Researcher: The target is a DUF4180 domain-containing protein from Rhodobacterales. Its largely helical site mixes greasy side chains with acidic and basic ones, so how does a binder cover the former while accommodating the charges? We begin with a 64-residue minibinder.

Target sequence: MIRTHADLMDLIGNAAYGREPRLVRDKTDFAPEFWNLRSGLLGELTQKLTNYGLTLHLTGDFSGEAAGSRALHDFFVETQRTGPVTLETPIR

Starting binder: MKLTEEDRKFIEERLKEDPEEEIIGIIMRLKAGIKPERLSHYMKVLKVFEEQNPEEFKKIVEKV

Modelled complex:
């Protein structure tokens, strides 16, 4: 489970070192706090993906989280167009 | 900065319920290189929030 800044650095470092530019993970691979923008975890993840030229494709259903946060909703909609994060089940 | 009536309604609506989360979300997307289609409107939201809450805005920018 990816919960902390250290876990994020491990994820990003392993992907960058392994020359695997496209990561695929499930919503449940991350602690629920990632989807709370105030935690800063999603922001850090997204910034690192961009900085290292990586993308992340997320499986799972984010409709509940997006309904509860306009800012998170807007993030998913916009990143779906441009990367670095895409959803298997896009938010509308 | 000149704000149209449309600008004022957009900004008011965006800052109505959870302005801190809105600002965090805008800054997060910009720092990650995600550029919204309504970039100019979101820049105005940031500016108005900063004018109304300068110390809080500074803390958010440093945190994000």

Modeller: At the start, the binder's second helix lies against the target's Leu37 and Phe75, with salt bridges to the target's Arg38, Arg70, Asp74 and Glu78 around them. Every structure and binding outcome here is computed, and none is measured. Each trial edits the best design so far, which we call the reference.

Researcher: What does K2E do at the binder's N-terminus?

Modeller: It scores level with the reference and is not kept. The charge reverses, but neither Lys2 nor Glu2 makes a steady contact with the target.

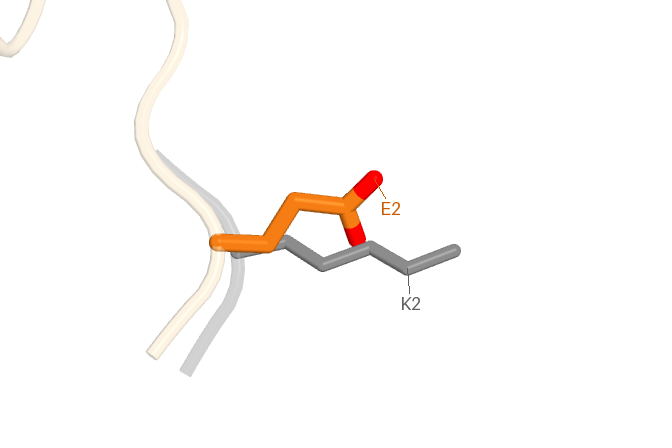
K2E, with no target residue near enough to draw; close-ups show the old side chain in gray, the new one in orange and target residues in blue. Each close-up shows one of several predicted models, with close polar atoms joined by dashes; some don't hold up in repeat predictions, and the text doesn't count them.

Researcher: And E22F, in the second helix?

Modeller: Predicted affinity falls. The binder's Glu22 sits near the target's Asp74, so removing its charge might seem helpful, but the phenylalanine finds no lasting partner. The binder's Glu21 also leaves the target's Leu37, and the bridge to the target's Arg70 passes from binder Glu13 to Glu17. Glu22 stays.

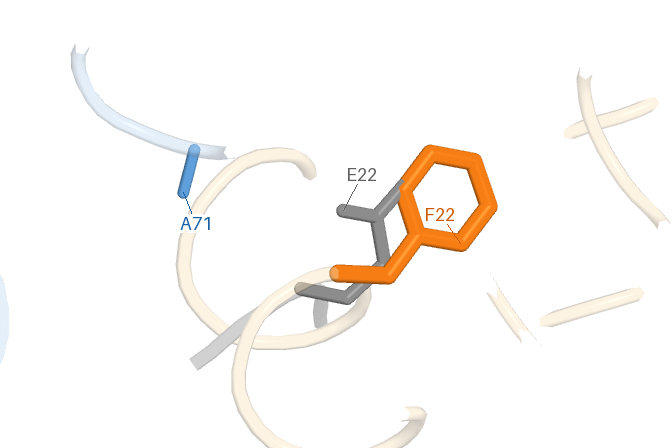
E22F beside the target's Ala71.

Researcher: What about R14M, in the first helix?

Modeller: That is predicted to diminish binding. The binder's Arg14 lies against the target's like-charged Arg70, but also forms a salt bridge with the target's Asp74. Methionine leaves only a backbone hydrogen bond with Arg70, whose salt bridge shifts from binder Glu13 to Glu22. The Asp74 pairing is probably worth more than the repulsion costs.

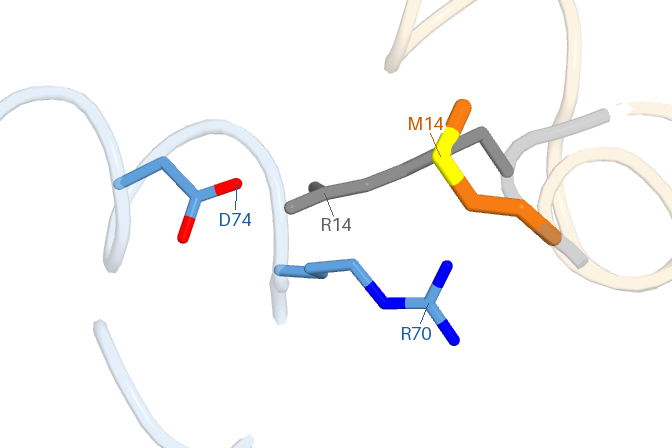
R14M with the target's Arg70 and Asp74.

Researcher: How does R29L fare, in the second helix?

Modeller: Predicted affinity rises, and this becomes the reference. Leucine gives up arginine's salt bridge to the target's Glu78 while still resting against that residue and Phe75. A compact nonpolar side chain plausibly suits the aromatic surface better. Neighbors shift too: the binder's Lys31 reaches the target's Gln47 and Thr50, while binder Ala32 trades target Thr46 and Thr50 for Pro84.

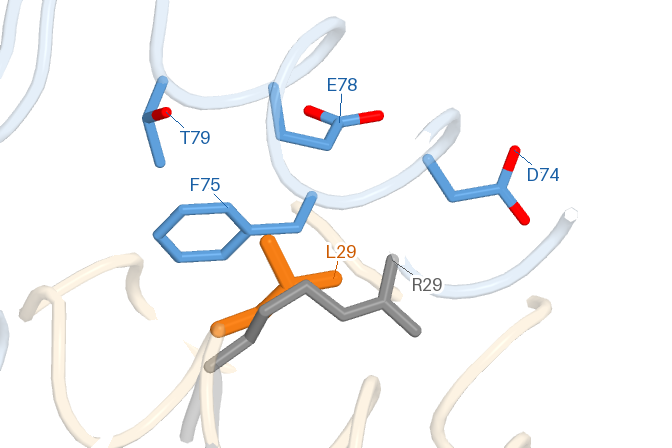
R29L among the target's Asp74, Phe75, Glu78 and Thr79.

Researcher: Does E21D, earlier in that helix, make a difference?

Modeller: It scores below the reference. The binder's Glu21 hydrogen-bonds to the target's Ser69 and lies across Leu37 and Ala71. Aspartate keeps the charge and the hydrogen bond but loses the packing, presumably because it is one methylene shorter.

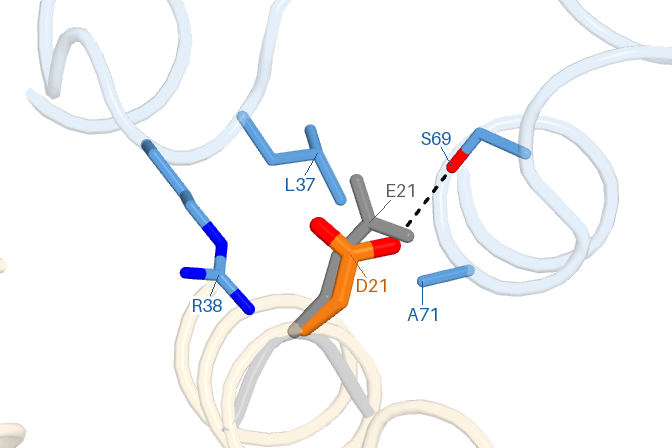
E21D near the target's Leu37, Arg38, Ser69 and Ala71.

Researcher: And E21Q at the same position?

Modeller: This too is inferior by the score. Glutamine has the length to retain the target's Ser69 and Ala71, yet it slips off Leu37 and carries no charge. Both replacements lose Leu37, which suggests that contact matters, though charge may also contribute. Glu21 remains.

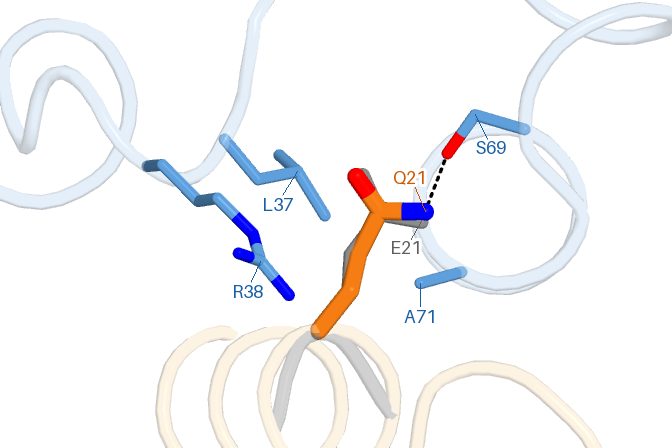
E21Q near the target's Leu37, Arg38, Ser69 and Ala71.

Researcher: What happens with G25M, one helical turn along?

Modeller: Predicted affinity increases sharply, and the edit joins R29L in the reference. The binder's Gly25 only grazes the target's Leu37 and Ala71, whereas methionine nestles against both and extends to Asp74 and Phe75. Its flexible, nonpolar side chain appears to fill a hollow that glycine leaves empty, and methionine generally favors a helix more than glycine does. The binder's Tyr42 also gains contact with the target's Glu78, although binder Ile24 leaves target Leu37.

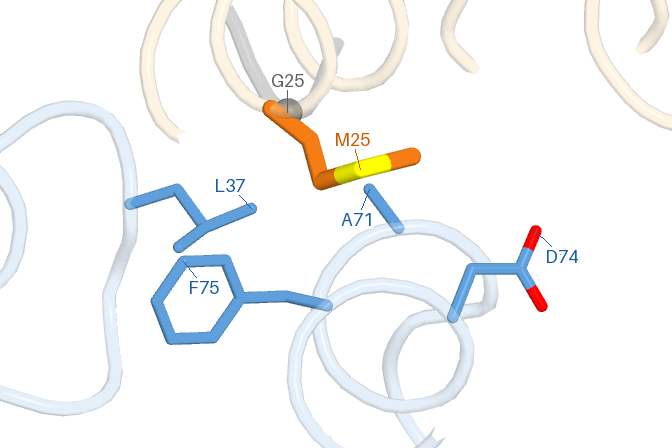
G25M with the target's Leu37, Ala71, Asp74 and Phe75.

Researcher: Back at binder position 29, what does L29H give?

Modeller: A decrease in predicted affinity. Histidine still touches the target's Phe75 but no longer Glu78, and the binder's Lys31 and Ala32 lose their hold on the target's Gln47, Thr50 and Pro84. A flat polar ring seems to fit less well than leucine, which stays.

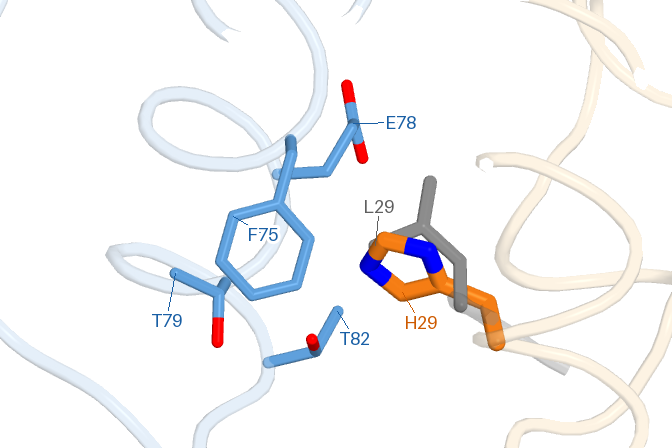
L29H beside the target's Phe75, Glu78, Thr79 and Thr82.

Researcher: How does E22F behave on the present reference?

Modeller: It scores about even. This time the ring does settle against the target's Arg70, Ala71 and Asp74, yet neither that nor removing the like charge brings a net gain, so it is not carried forward. The same edit is harmful in the starting design, so its effect evidently depends on its surroundings.

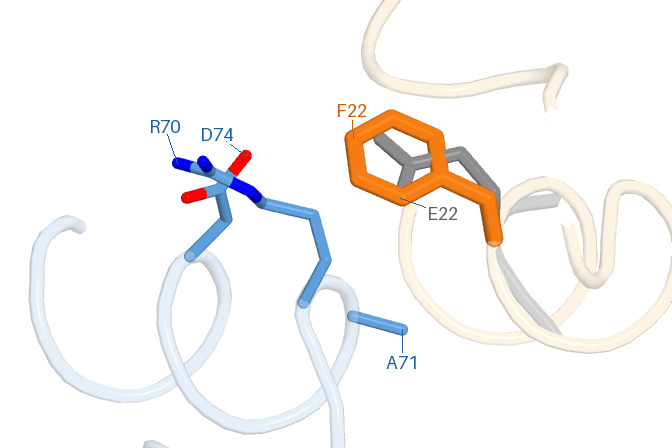
E22F with the target's Arg70, Ala71 and Asp74.

Researcher: What does Y42N do in the third helix?

Modeller: Predicted affinity falls steeply. The binder's Tyr42 hydrogen-bonds to the target's Asp74 and lies against both Asp74 and Glu78. Asparagine can also donate hydrogen bonds, but here it just brushes Glu78. It probably lacks the reach and broad surface to engage these acids.

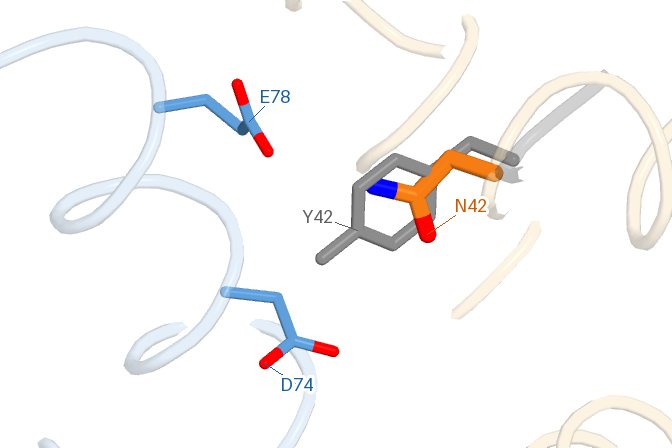
Y42N opposite the target's Asp74 and Glu78.

Researcher: And L39I, in the same helix?

Modeller: Predicted affinity is essentially unchanged. Isoleucine rests against the target's Glu78 just as leucine does, so the different branching seems unimportant. The reference stands.

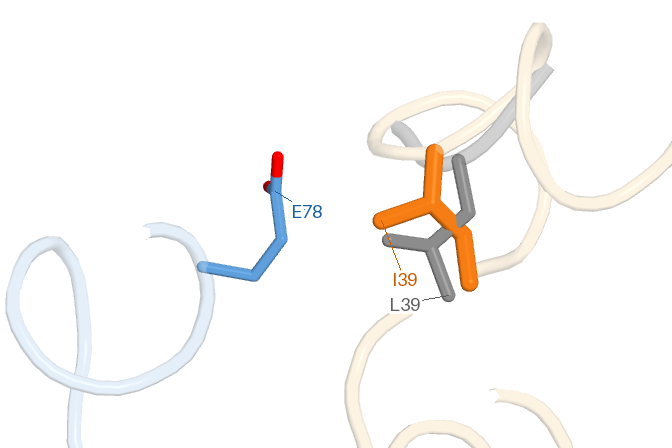
L39I next to the target's Glu78.

Researcher: What about L39T?

Modeller: It also scores on a par with the reference and is not adopted. The smaller threonine has no steady target contact, while the binder's Pro36 moves against the target's Glu78. That may compensate, or position 39 may simply contribute little.

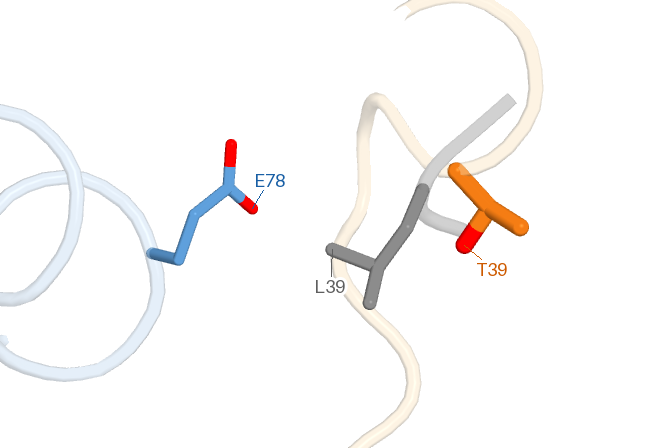
L39T next to the target's Glu78.

Researcher: How does R38Q turn out, in the loop before that helix?

Modeller: It is neither superior nor inferior by the score. The binder's Arg38 sits near the target's Arg81, another positive charge. Glutamine removes that pairing but only skims the target's Glu78 and Thr82. Any repulsion is apparently minor, and arginine stays.

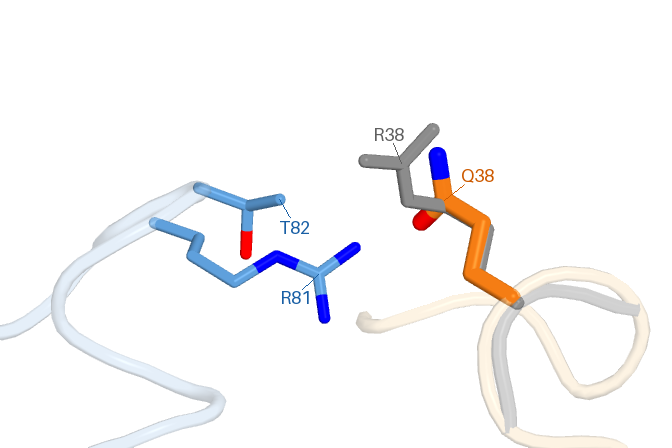
R38Q near the target's Arg81 and Thr82.

Researcher: What comes of A32N, late in the second helix?

Modeller: The edit is predicted to diminish binding. The binder's Ala32 touches the target's Pro84 and makes a backbone hydrogen bond with Thr50. Asparagine exchanges these for packing on the target's Thr46 and hydrogen bonds to Thr46 and the backbone of Gln47. The binder's Lys31 and Leu39 lose contacts as well. The new bonds may not repay the cost of stripping water from an amide and fitting it in.

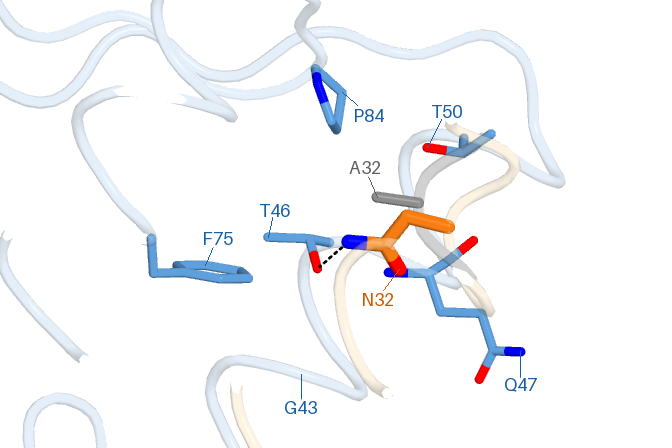
A32N among the target's Thr46, Gln47, Thr50 and Pro84.

Researcher: And I34T, in the adjoining loop?

Modeller: Predicted affinity decreases. The binder's Ile34 leans on the target's Thr79, whereas threonine makes only glancing contact with Thr82. The binder's Met25 also loses the target's Leu37, and binder Ala32 loses target Pro84. Nonpolar bulk in this loop may help seat the neighboring helix, and isoleucine is retained.

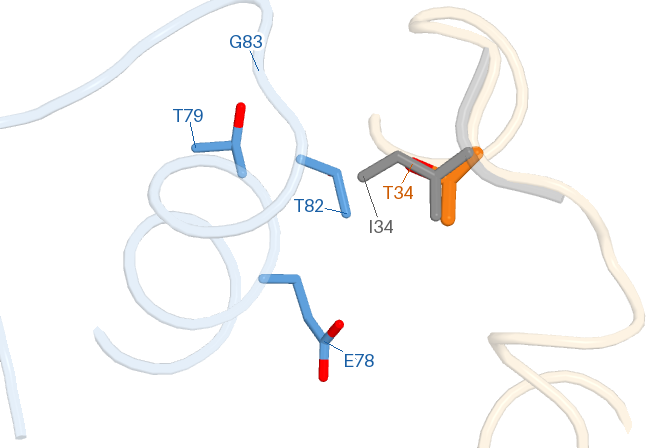
I34T near the target's Glu78, Thr79, Thr82 and Gly83.

Researcher: What does Y42W do?

Modeller: It scores much the same as the reference, so tyrosine stays. Tryptophan covers the target's Asp74 and Glu78 as tyrosine does, with the hydrogen bond going to Glu78 instead of Asp74. Set beside asparagine, this suggests that a large ring with a donor matters more than which acid accepts the bond.

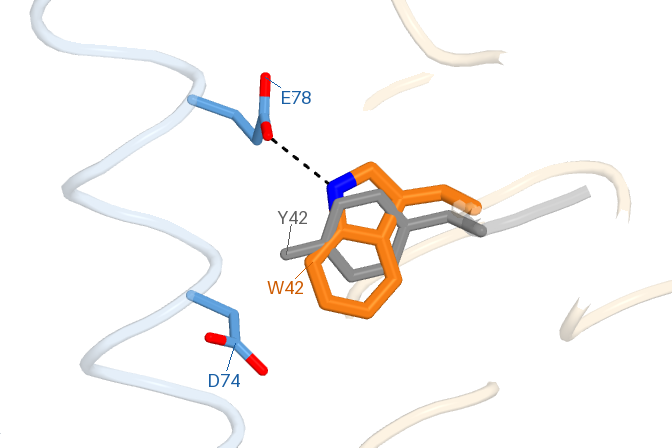
Y42W against the target's Asp74 and Glu78.

Researcher: What does K2E give on the present reference?

Modeller: Here it is predicted to boost binding, and it enters the reference. Binder residue 2 still has no steady target contact. Elsewhere, the binder's Ile34 gains the target's Thr50 and Pro84 and binder Arg14 regains packing on target Arg70, while binder Met28, Lys31 and Ala32 each shed some packing. The contacts do not explain the gain, and since the edit is neutral in the starting design, I would draw no general rule.

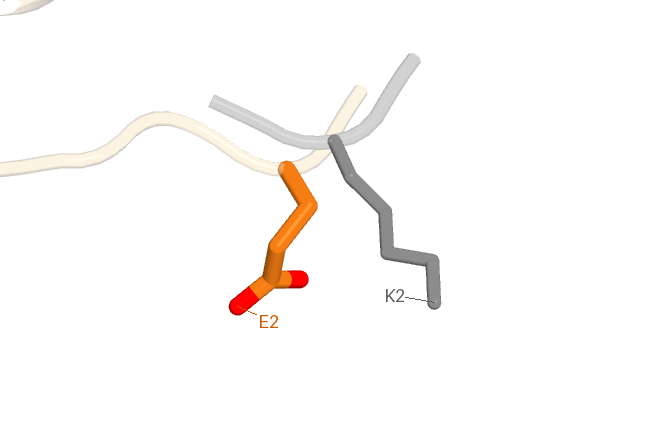
K2E, with no target residue close enough to be drawn.

Researcher: And M25Q, in the second helix?

Modeller: It scores far below the reference. The binder's Met25 fits against the target's Leu37, Ala71, Asp74 and Phe75, while glutamine hardly reaches Leu37 and Ala71. The binder's Arg38 and Tyr42 also lose their polar bonds to the target's Glu78. Glutamine is similar to methionine in size, so together with the glycine result this suggests that the hollow needs both bulk and nonpolar character.

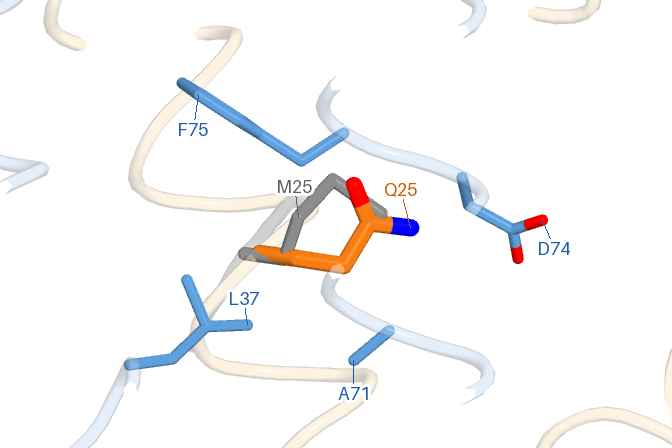
M25Q with the target's Leu37, Ala71, Asp74 and Phe75.

Researcher: Which design comes out best overall?

Modeller: The one carrying K2E/G25M/R29L. It scores far above the starting binder, and its interface is predicted with confidence.

Final binder: MELTEEDRKFIEERLKEDPEEEIIMIIMLLKAGIKPERLSHYMKVLKVFEEQNPEEFKKIVEKV

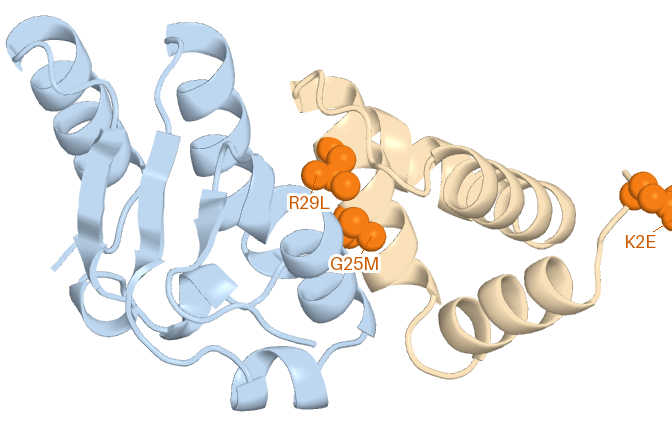
The final complex, with the target in pale blue, the binder in pale orange and the side chains that differ from the start as orange spheres.

Researcher: So what does this target want from a binder?

Modeller: The predictions favor a nonpolar helical face over the target's Leu37, Ala71 and Phe75. On the binder, that means a long hydrophobic side chain at 25, where methionine brings the largest gain, and leucine at 29. The binder's Met28 shares this face, though no trial tests it. Further along, they favor a small alanine at binder position 32 and a bulky nonpolar isoleucine at 34.

Around that core, the preferred binder residues are Glu21, reaching the target's Ser69 and Leu37; Arg14, pairing with the target's Asp74; and tyrosine or tryptophan at 42, spanning the target's Asp74 and Glu78. The binder's Glu13 bridges to the target's Arg70, and binder Asp18 and Glu20 to target Arg38, but these too are untested. Binder positions 38 and 39 tolerate the edits tried, and 22 depends on context.

On the binder, the predictions argue against glycine at 25, against polar replacements at 25, 29, 32 or 34, against shortening or neutralizing Glu21, and against giving up the charge at 14 or the ring at 42. They give no reward for merely removing a like charge, or for adding hydrogen bonds at the expense of a snug fit.